The binder covers a largely hydrophobic face of β-strands on proteasome assembly chaperone 3 from Hymenochaetaceae, along with the bordering loops, which carry several charged side chains.

Target sequence: MSSQTHLSRSLNDVETKVAILSYADRVLVLVTQLGKIGHMIQASLPSTVPLLPPTPTDDGLPLIEPPPSVELISIFGSAPSAHLTTLHSLYASHIATLVWTMTAQSEETGKRRDVIVGLAFKNSQDVSAHDTGLSSGEQTTFKGVMSMIVAVLGGKDG

The starting design is a three-helix minibinder of 63 residues: SEEEEEEEVRRLLRRLRREATPEQREMARAIMEYFFPDGDYDPVEVLRAFLRFVRFLARQRRQ

Modelled complex:
């Protein structure tokens, strides 16, 4: 049995689609700006690691911080550069943390399901940031995707 | 060639059907629906990715 919820928005003038599919032992989150499979990553975190509830902010994006113990495993695909590898890791860890914190109240067993994140972005710019910085466009897209995830997780179809 | 691609697709579909659980087949269908709604994709590349996906999940369940 699966539950399917999706949303489409334009982020930086690029049509972006998000789908969240809930299964008994895992959650599948798909984020695509292209019509192809990109990078599929599993995120896991032991049920014993506490997570703080998301804190709403003025811009509608909850304040969250992924725990350092989140484990990411690449299932297939890859990012084409070290910068994009870091970006994909940020997406996977933040998306998974949103899923875990926003669905914790409805978990019947209290078990923390693995979250599988599929990413396929249209414009992959390799930005040589001095530190771990994201370009302005990357930040806008990242925040946009997180806002879409929150909207899908908070929406109820009945 | 077109014939070689078609043979590979058939082979990969047989493996996927044999190895994937009904739930995993539904996941594959959902991925196809949301990522490739227009059917504009390389079917060999997609089926190979799904087979790797299914095998990854099988190893997780055994551990």
């Amino acid at each position: 049995m699966s539950s399917q919820t999706h949303l489409s928005r334009s982020l930086n003038d690029v049509e972006t689609k998000v789908a969240i599919l809930s299964y008994a032992d895992r959650v599948l989150v798909l984020v695509t700006q292209l019509g192809k499979i990109g990078h599929m990553i599993q995120a896991s975190l032991p049920s014993t690691v506490p997570l703080l509830p998301p804190t709403p902010t003025d811009d509608g994006l909850p304040l969250i911080e992924p725990p350092p113990s989140v484990e990411l495993i690449s299932i297939f695909g890859s990012a084409p550069s070290a910068h994009l590898t870091t970006l994909h890791s940020l997406y996977a860890s933040h998306i998974a943390t949103l899923v875990w914190t926003m669905t914790a109240q409805s978990e019947e067993t209290g078990k923390r399901r693995d979250v599988i994140v599929g990413l396929a972005f249209k414009n992959s710019q390799d930005v040589s940031a001095h530190d771990t910085g994201l370009s302005s466009g990357e930040q806008t897209t990242f925040k946009g995707v997180m806002s879409m995830i929150v909207a899908v997780l908070g929406g109820k179809d009945g | 060639s077109e014939e070689e691609e078609e043979e590979e697709v058939r082979r990969l579909l047989r493996r996927l059907r044999r190895e994937a659980t009904p739930e995993q087949r539904e996941m594959a269908r959902a991925i196809m629906e949301y990522f490739f709604p227009d059917g504009d994709y390389d079917p060999v590349e997609v089926l190979r990715a799904f087979l790797r996906f299914v095998r990854f999940l099988a190893r997780q369940r055994r551990q």

On the binder's second helix, E23 and M27 lie against target Y23, while A30, I31, Y34 and F35 cover strand residues including target A19, L21, L30 and T32. The third helix sets F53 against target M40, I75, F76 and I116, and F56 against target Q42, I73 and I75. All structures and binding outcomes here are computational estimates, and none has been measured.

The first variant combines A30G and R52N and is predicted to bind far worse than the start. Originally, binder A30 rests on target L21 and binder R52 on target F76. Both edits shorten a contacting side chain, and glycine tends to loosen a helix, but the variant has no reliable modelled placement, so neither edit can be singled out.

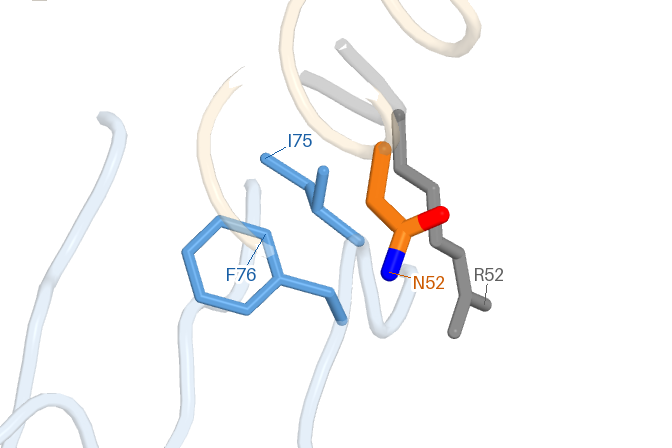
R52N beside target I75 and F76, with the old side chain in gray, the new one in orange and target residues in blue. Only one of the repeated predictions is pictured each time, with dashes for its possible hydrogen bonds; the text follows the consensus of the predictions, so the two can differ.

E23R with E26W is also predicted to bind far worse. Binder E23 lies against target Y23, near the similarly charged target D25, and binder E26 only grazes that tyrosine. Arginine might seem a good partner for the aspartate, yet with both bulky replacements no dependable complex emerges. The start remains the best design so far.

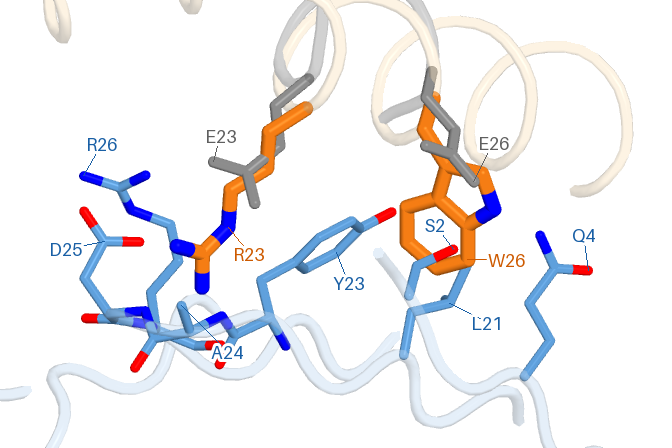
E23R and E26W laid onto the earlier design's pose, near target Y23, D25 and R26.

Q24D, on the second helix, is predicted to bind better. Neither side chain at this position holds a steady contact with the target, so the effect is probably indirect. Elsewhere, binder E23 gains a salt bridge to target R26 and binder I31 reaches target M40, while binder R61 loses its salt bridge to target D25. Q24D is carried forward.

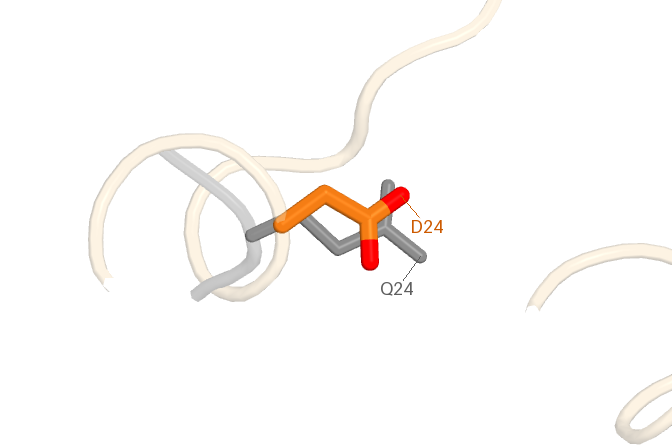
Q24D, with no target residue close enough to be drawn.

A variant carrying E33D, Y34F, F56Y and Q60A is predicted to bind far worse than the best design so far. Beforehand, binder Y34 covers target A19, L30 and T32, and binder F56 covers target Q42, I73 and I75; the other two positions make little or no contact. Removing one ring's hydroxyl or adding one to the other could matter, but the complex is too uncertain to show a cause.

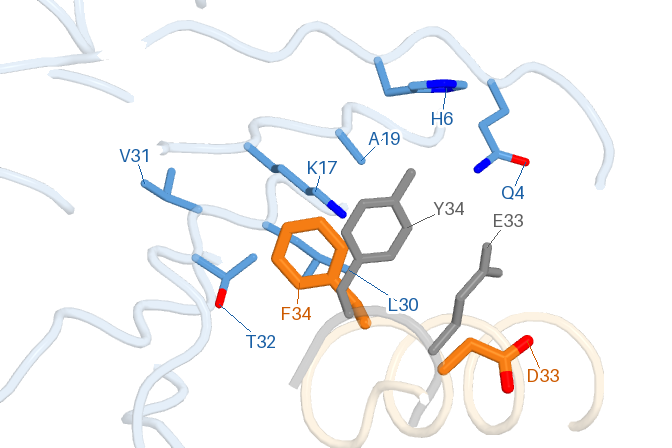
Y34F and E33D near target H6, A19, L30 and T32.

With Q60E alone, predicted binding is much worse. Binder Q60, on the third helix, only brushes target Q42 and D114. Glutamate has nearly the same shape but puts a negative charge beside that aspartate, making repulsion a likely explanation. Farther away, binder E23 loses its salt bridge to target R26, and binder M27 leaves target L28.

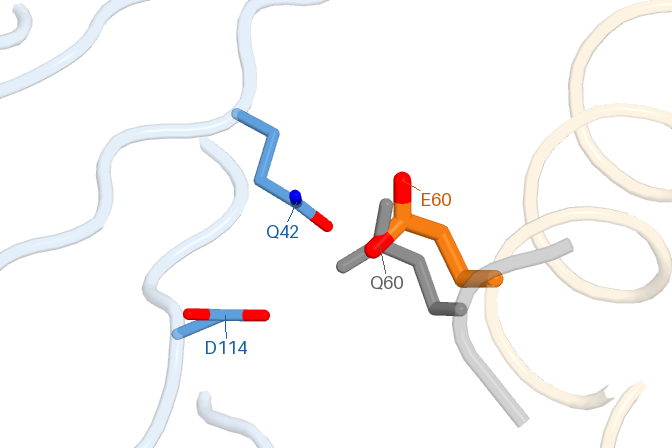
Q60E beside target Q42 and D114.

The next variant, F56L, is predicted to bind far worse. The phenylalanine spans target Q42, I73 and I75, whereas leucine scarcely reaches I75. Binder Q60 and R61 gain polar contacts with target R26 and D25, respectively, and binder E23 loses its salt bridge. Hydrophobic character alone seems insufficient here without the ring's broad surface.

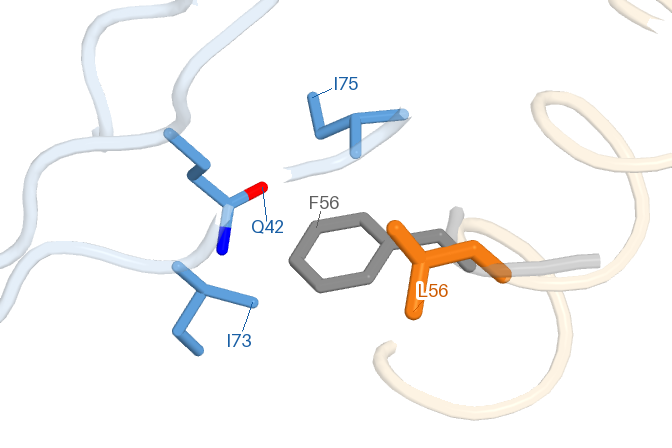
F56L beside target Q42, I73 and I75.

Together, E26D and A49L improve predicted binding. Where binder E26 only grazes target Y23, the shorter aspartate sits against it and hydrogen-bonds to both it and target S2. On the third helix, leucine keeps alanine's contact with target F76 and offers more nonpolar surface. Either edit could account for the gain, and both join Q24D in the best design so far.

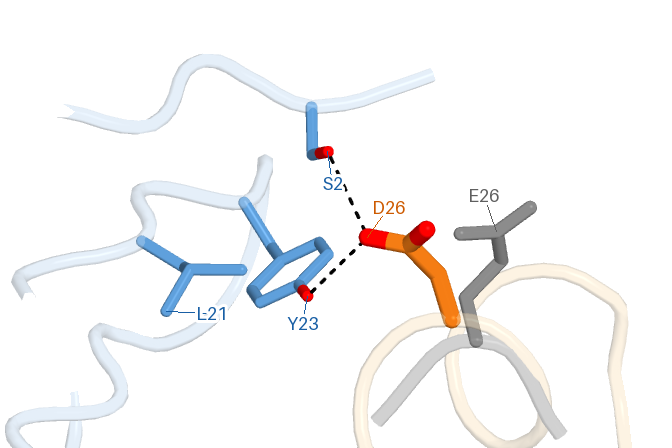
E26D near target S2, L21 and Y23.

R52Q leaves predicted binding about the same. Binder R52 now makes only glancing contact with target I75 and F76, and glutamine still skims F76. The positive charge appears to matter little at this edge of the interface. The edit is not adopted here.

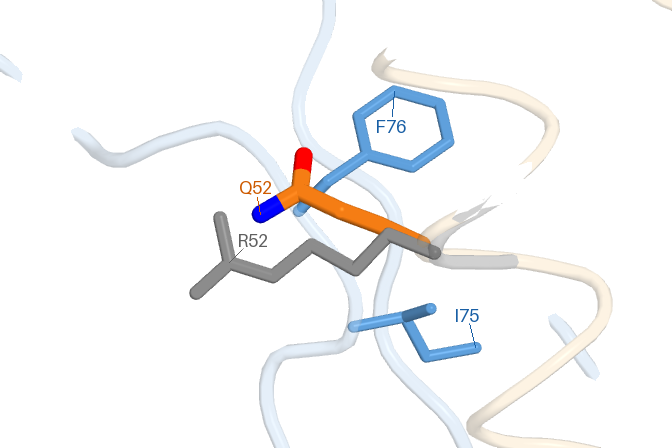
R52Q beside target I75 and F76.

The D38G variant is predicted to bind about as well as the best design so far. This position lies in the loop between the binder's second and third helices, and neither residue steadily touches the target, which fits the neutral result. The variant is set aside.

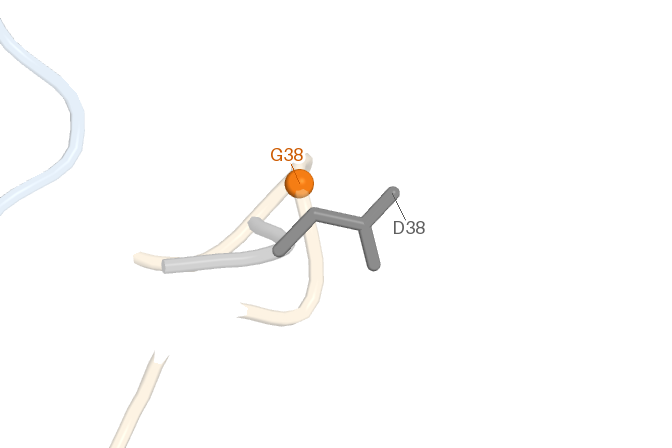
D38G, with no target residue near enough to show.

V9A likewise makes no appreciable difference to predicted binding. It trims a side chain on the binder's first helix, with no lasting target contact before or after, and is not kept.

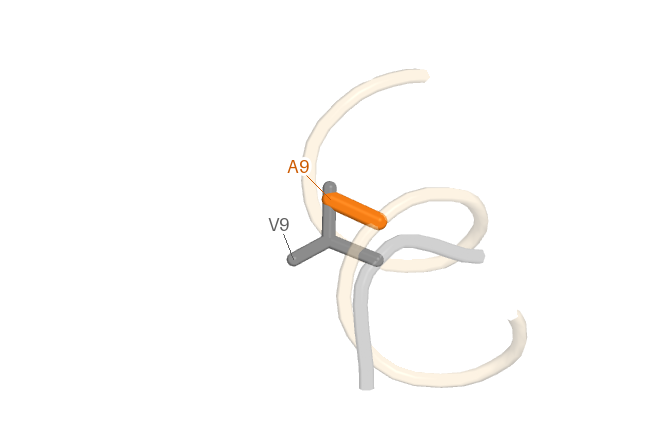
V9A, with no target residue within drawing range.

With P37R, predicted binding is again essentially unchanged. The binder's loop proline rests on target L34; arginine gives this up and approaches the positively charged target K17. Meanwhile binder Y41 settles against target I37 and hydrogen-bonds to the backbone of target G35 and I37, while binder F35 loses touch with target G38. Gains and losses may cancel, and proline stays.

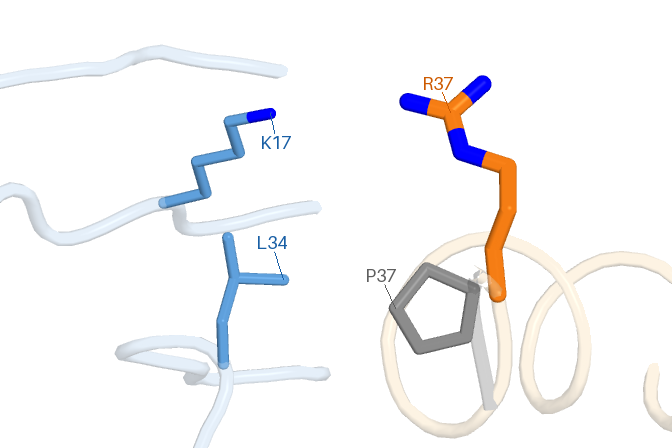
P37R near target K17 and L34.

F56H is predicted to bind about equally well. Histidine keeps contact with target Q42 and I75, loses target I73, and adds a hydrogen bond to the glutamine. Binder F35 again parts from target G38. Set beside the leucine result, this suggests that a flat ring suits the site, and that a hydrogen bond may compensate for a smaller one. Phenylalanine is retained.

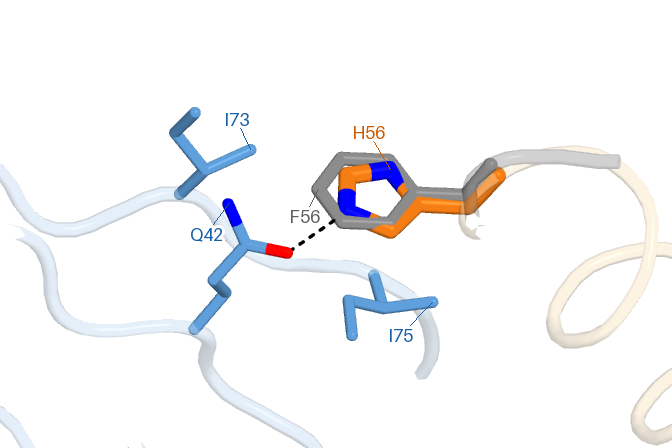
F56H beside target Q42, I73 and I75.

Combining D26F, F35I, Q60Y and Q63Y gives a variant predicted to bind far worse. In the best design so far, binder D26 hydrogen-bonds to target S2 and Y23, and binder Q60 to target Q42. Binder F35 nestles among target L30, T32, G38, M40 and G118 through A120, while binder Q63 has no steady partner. Several contacts are thus put at risk together, and with no trustworthy placement the cause remains open.

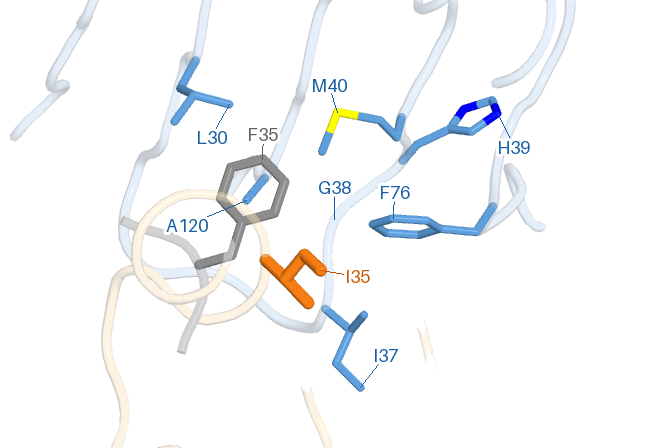
F35I laid onto the earlier design's pose, near target L30, G38, M40 and A120.

The variant with A28V, D38G, F50L and R52Q is predicted to bind better. Binder positions 28, 38 and 50 have no steady target contact before or after, and position 52 still only brushes target I75 and F76. Elsewhere, binder Y41 gains a hydrogen bond to the backbone of target G35, and binder R61 no longer sits near the like charge of target R26. D38G and R52Q were each neutral alone, which points to the other edits or to the combination, perhaps through the binder's internal packing. Contacts at the edited positions do not explain the gain. All four are carried forward.

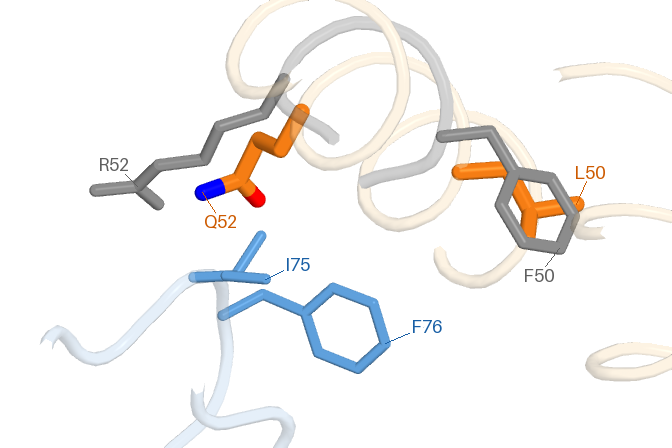
R52Q and F50L, shown with target I75 and F76.

Predicted binding falls sharply when R29N is paired with F56M. Binder R29 had been hydrogen-bonding to target Q4, and binder F56 covering target Q42, I73 and I75. Asparagine has less reach and methionine lacks a ring, so either could be responsible; the variant's position on the target is too uncertain to say more.

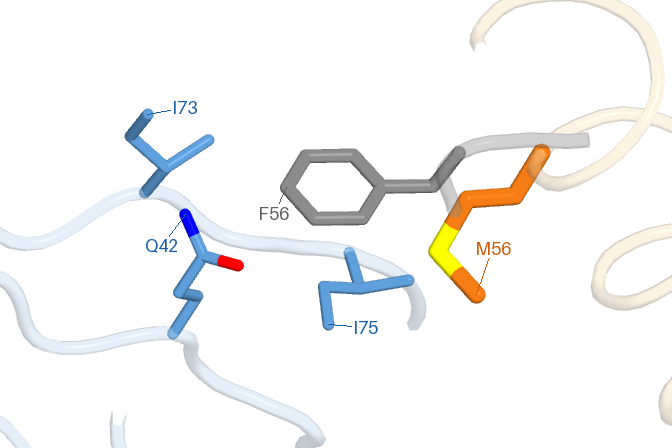
F56M laid onto the earlier design's pose, beside target Q42, I73 and I75.

F35T with F56K is predicted to bind far worse. Binder F35 contacts target L30, T32, M40 and G118 through A120, whereas the small threonine touches only target I37 and A120. Lysine at binder position 56 retains just target I75, and binder Y41 loses its hydrogen bond to target G35. Reduced nonpolar coverage is a plausible cause, though the share of each edit is unknown.

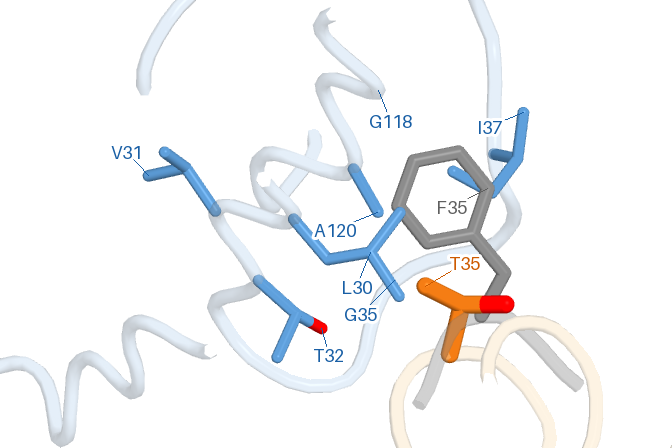
F35T among target L30, T32, I37, G118 and A120.

On its own, Y34K makes predicted binding much worse. The tyrosine lies across target H6, A19 and L30, hydrogen-bonds to target Q4, and makes a backbone hydrogen bond to target T32. Lysine merely skims that threonine. The binder also shifts, its R29 losing target Q4 and its F35 losing target L30, which suggests that the tyrosine helps seat the second helix.

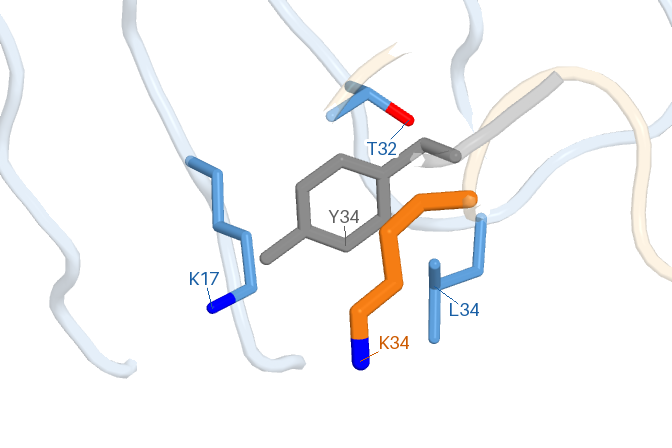
Y34K with the old binder laid onto the new pose, near target K17, T32 and L34.

A variant with M27N, E33I, Y34K and P37V is predicted to bind far worse. Before the edits, binder M27 rests on target Y23, R26 and L28, binder P37 meets target G35, and binder E33 grazes target Q4. No reliable arrangement is found afterward. Y34K, already damaging alone, could be enough to explain this, and the other edits do not rescue it.

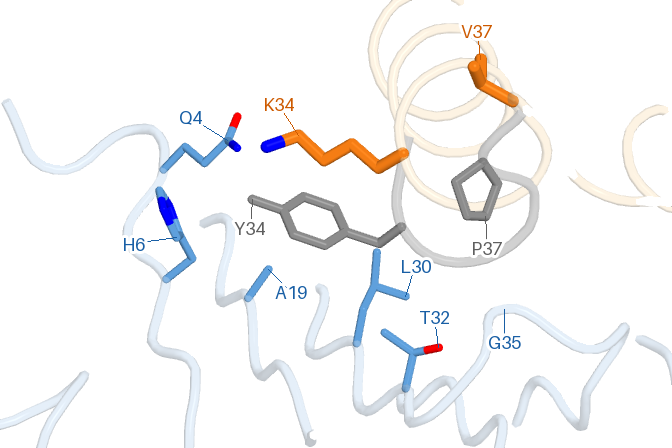
Y34K and P37V laid onto the earlier design's pose, near target H6, A19, L30, T32 and G35.

The best design overall carries Q24D, E26D, A28V, D38G, A49L, F50L and R52Q. It is predicted to bind far better than the start, and its interface is modelled with confidence.

Final sequence: SEEEEEEEVRRLLRRLRREATPEDRDMVRAIMEYFFPGGDYDPVEVLRLLLQFVRFLARQRRQ

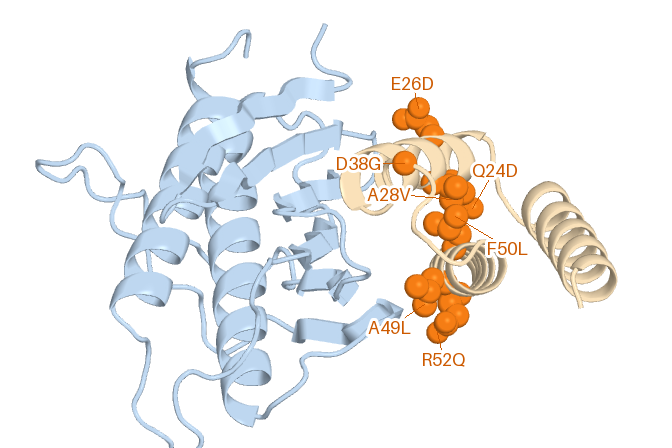
The whole final complex, with the target in pale blue, the binder in pale orange and side chains that differ from the start as orange spheres.

Against this target, the predictions favor aromatic side chains spread over the strands. Binder position 34 favors tyrosine, which covers target H6, A19 and L30 while hydrogen-bonding to target Q4. Position 56 accepts phenylalanine or histidine against target Q42 and I75. Binder F35 and F53 make broad nonpolar contacts around target M40, although F35 was changed only alongside other edits and F53 never was. Binder M27, A30 and I31 extend this hydrophobic surface.

Around it, the favored design has aspartate at binder position 26 against target Y23 and leucine at 49 against target I37 and F76, edits tested only as a pair. Binder R29, Y41 and Q60 supply hydrogen bonds to target Q4, G35 and Q42, respectively. Positions with no direct contact also deserve attention, as Q24D shows. The predictions argue against lysine at binder position 34, leucine at 56 and a negative charge at 60 beside target D114, and, less directly, against shrinking the side chain at 35.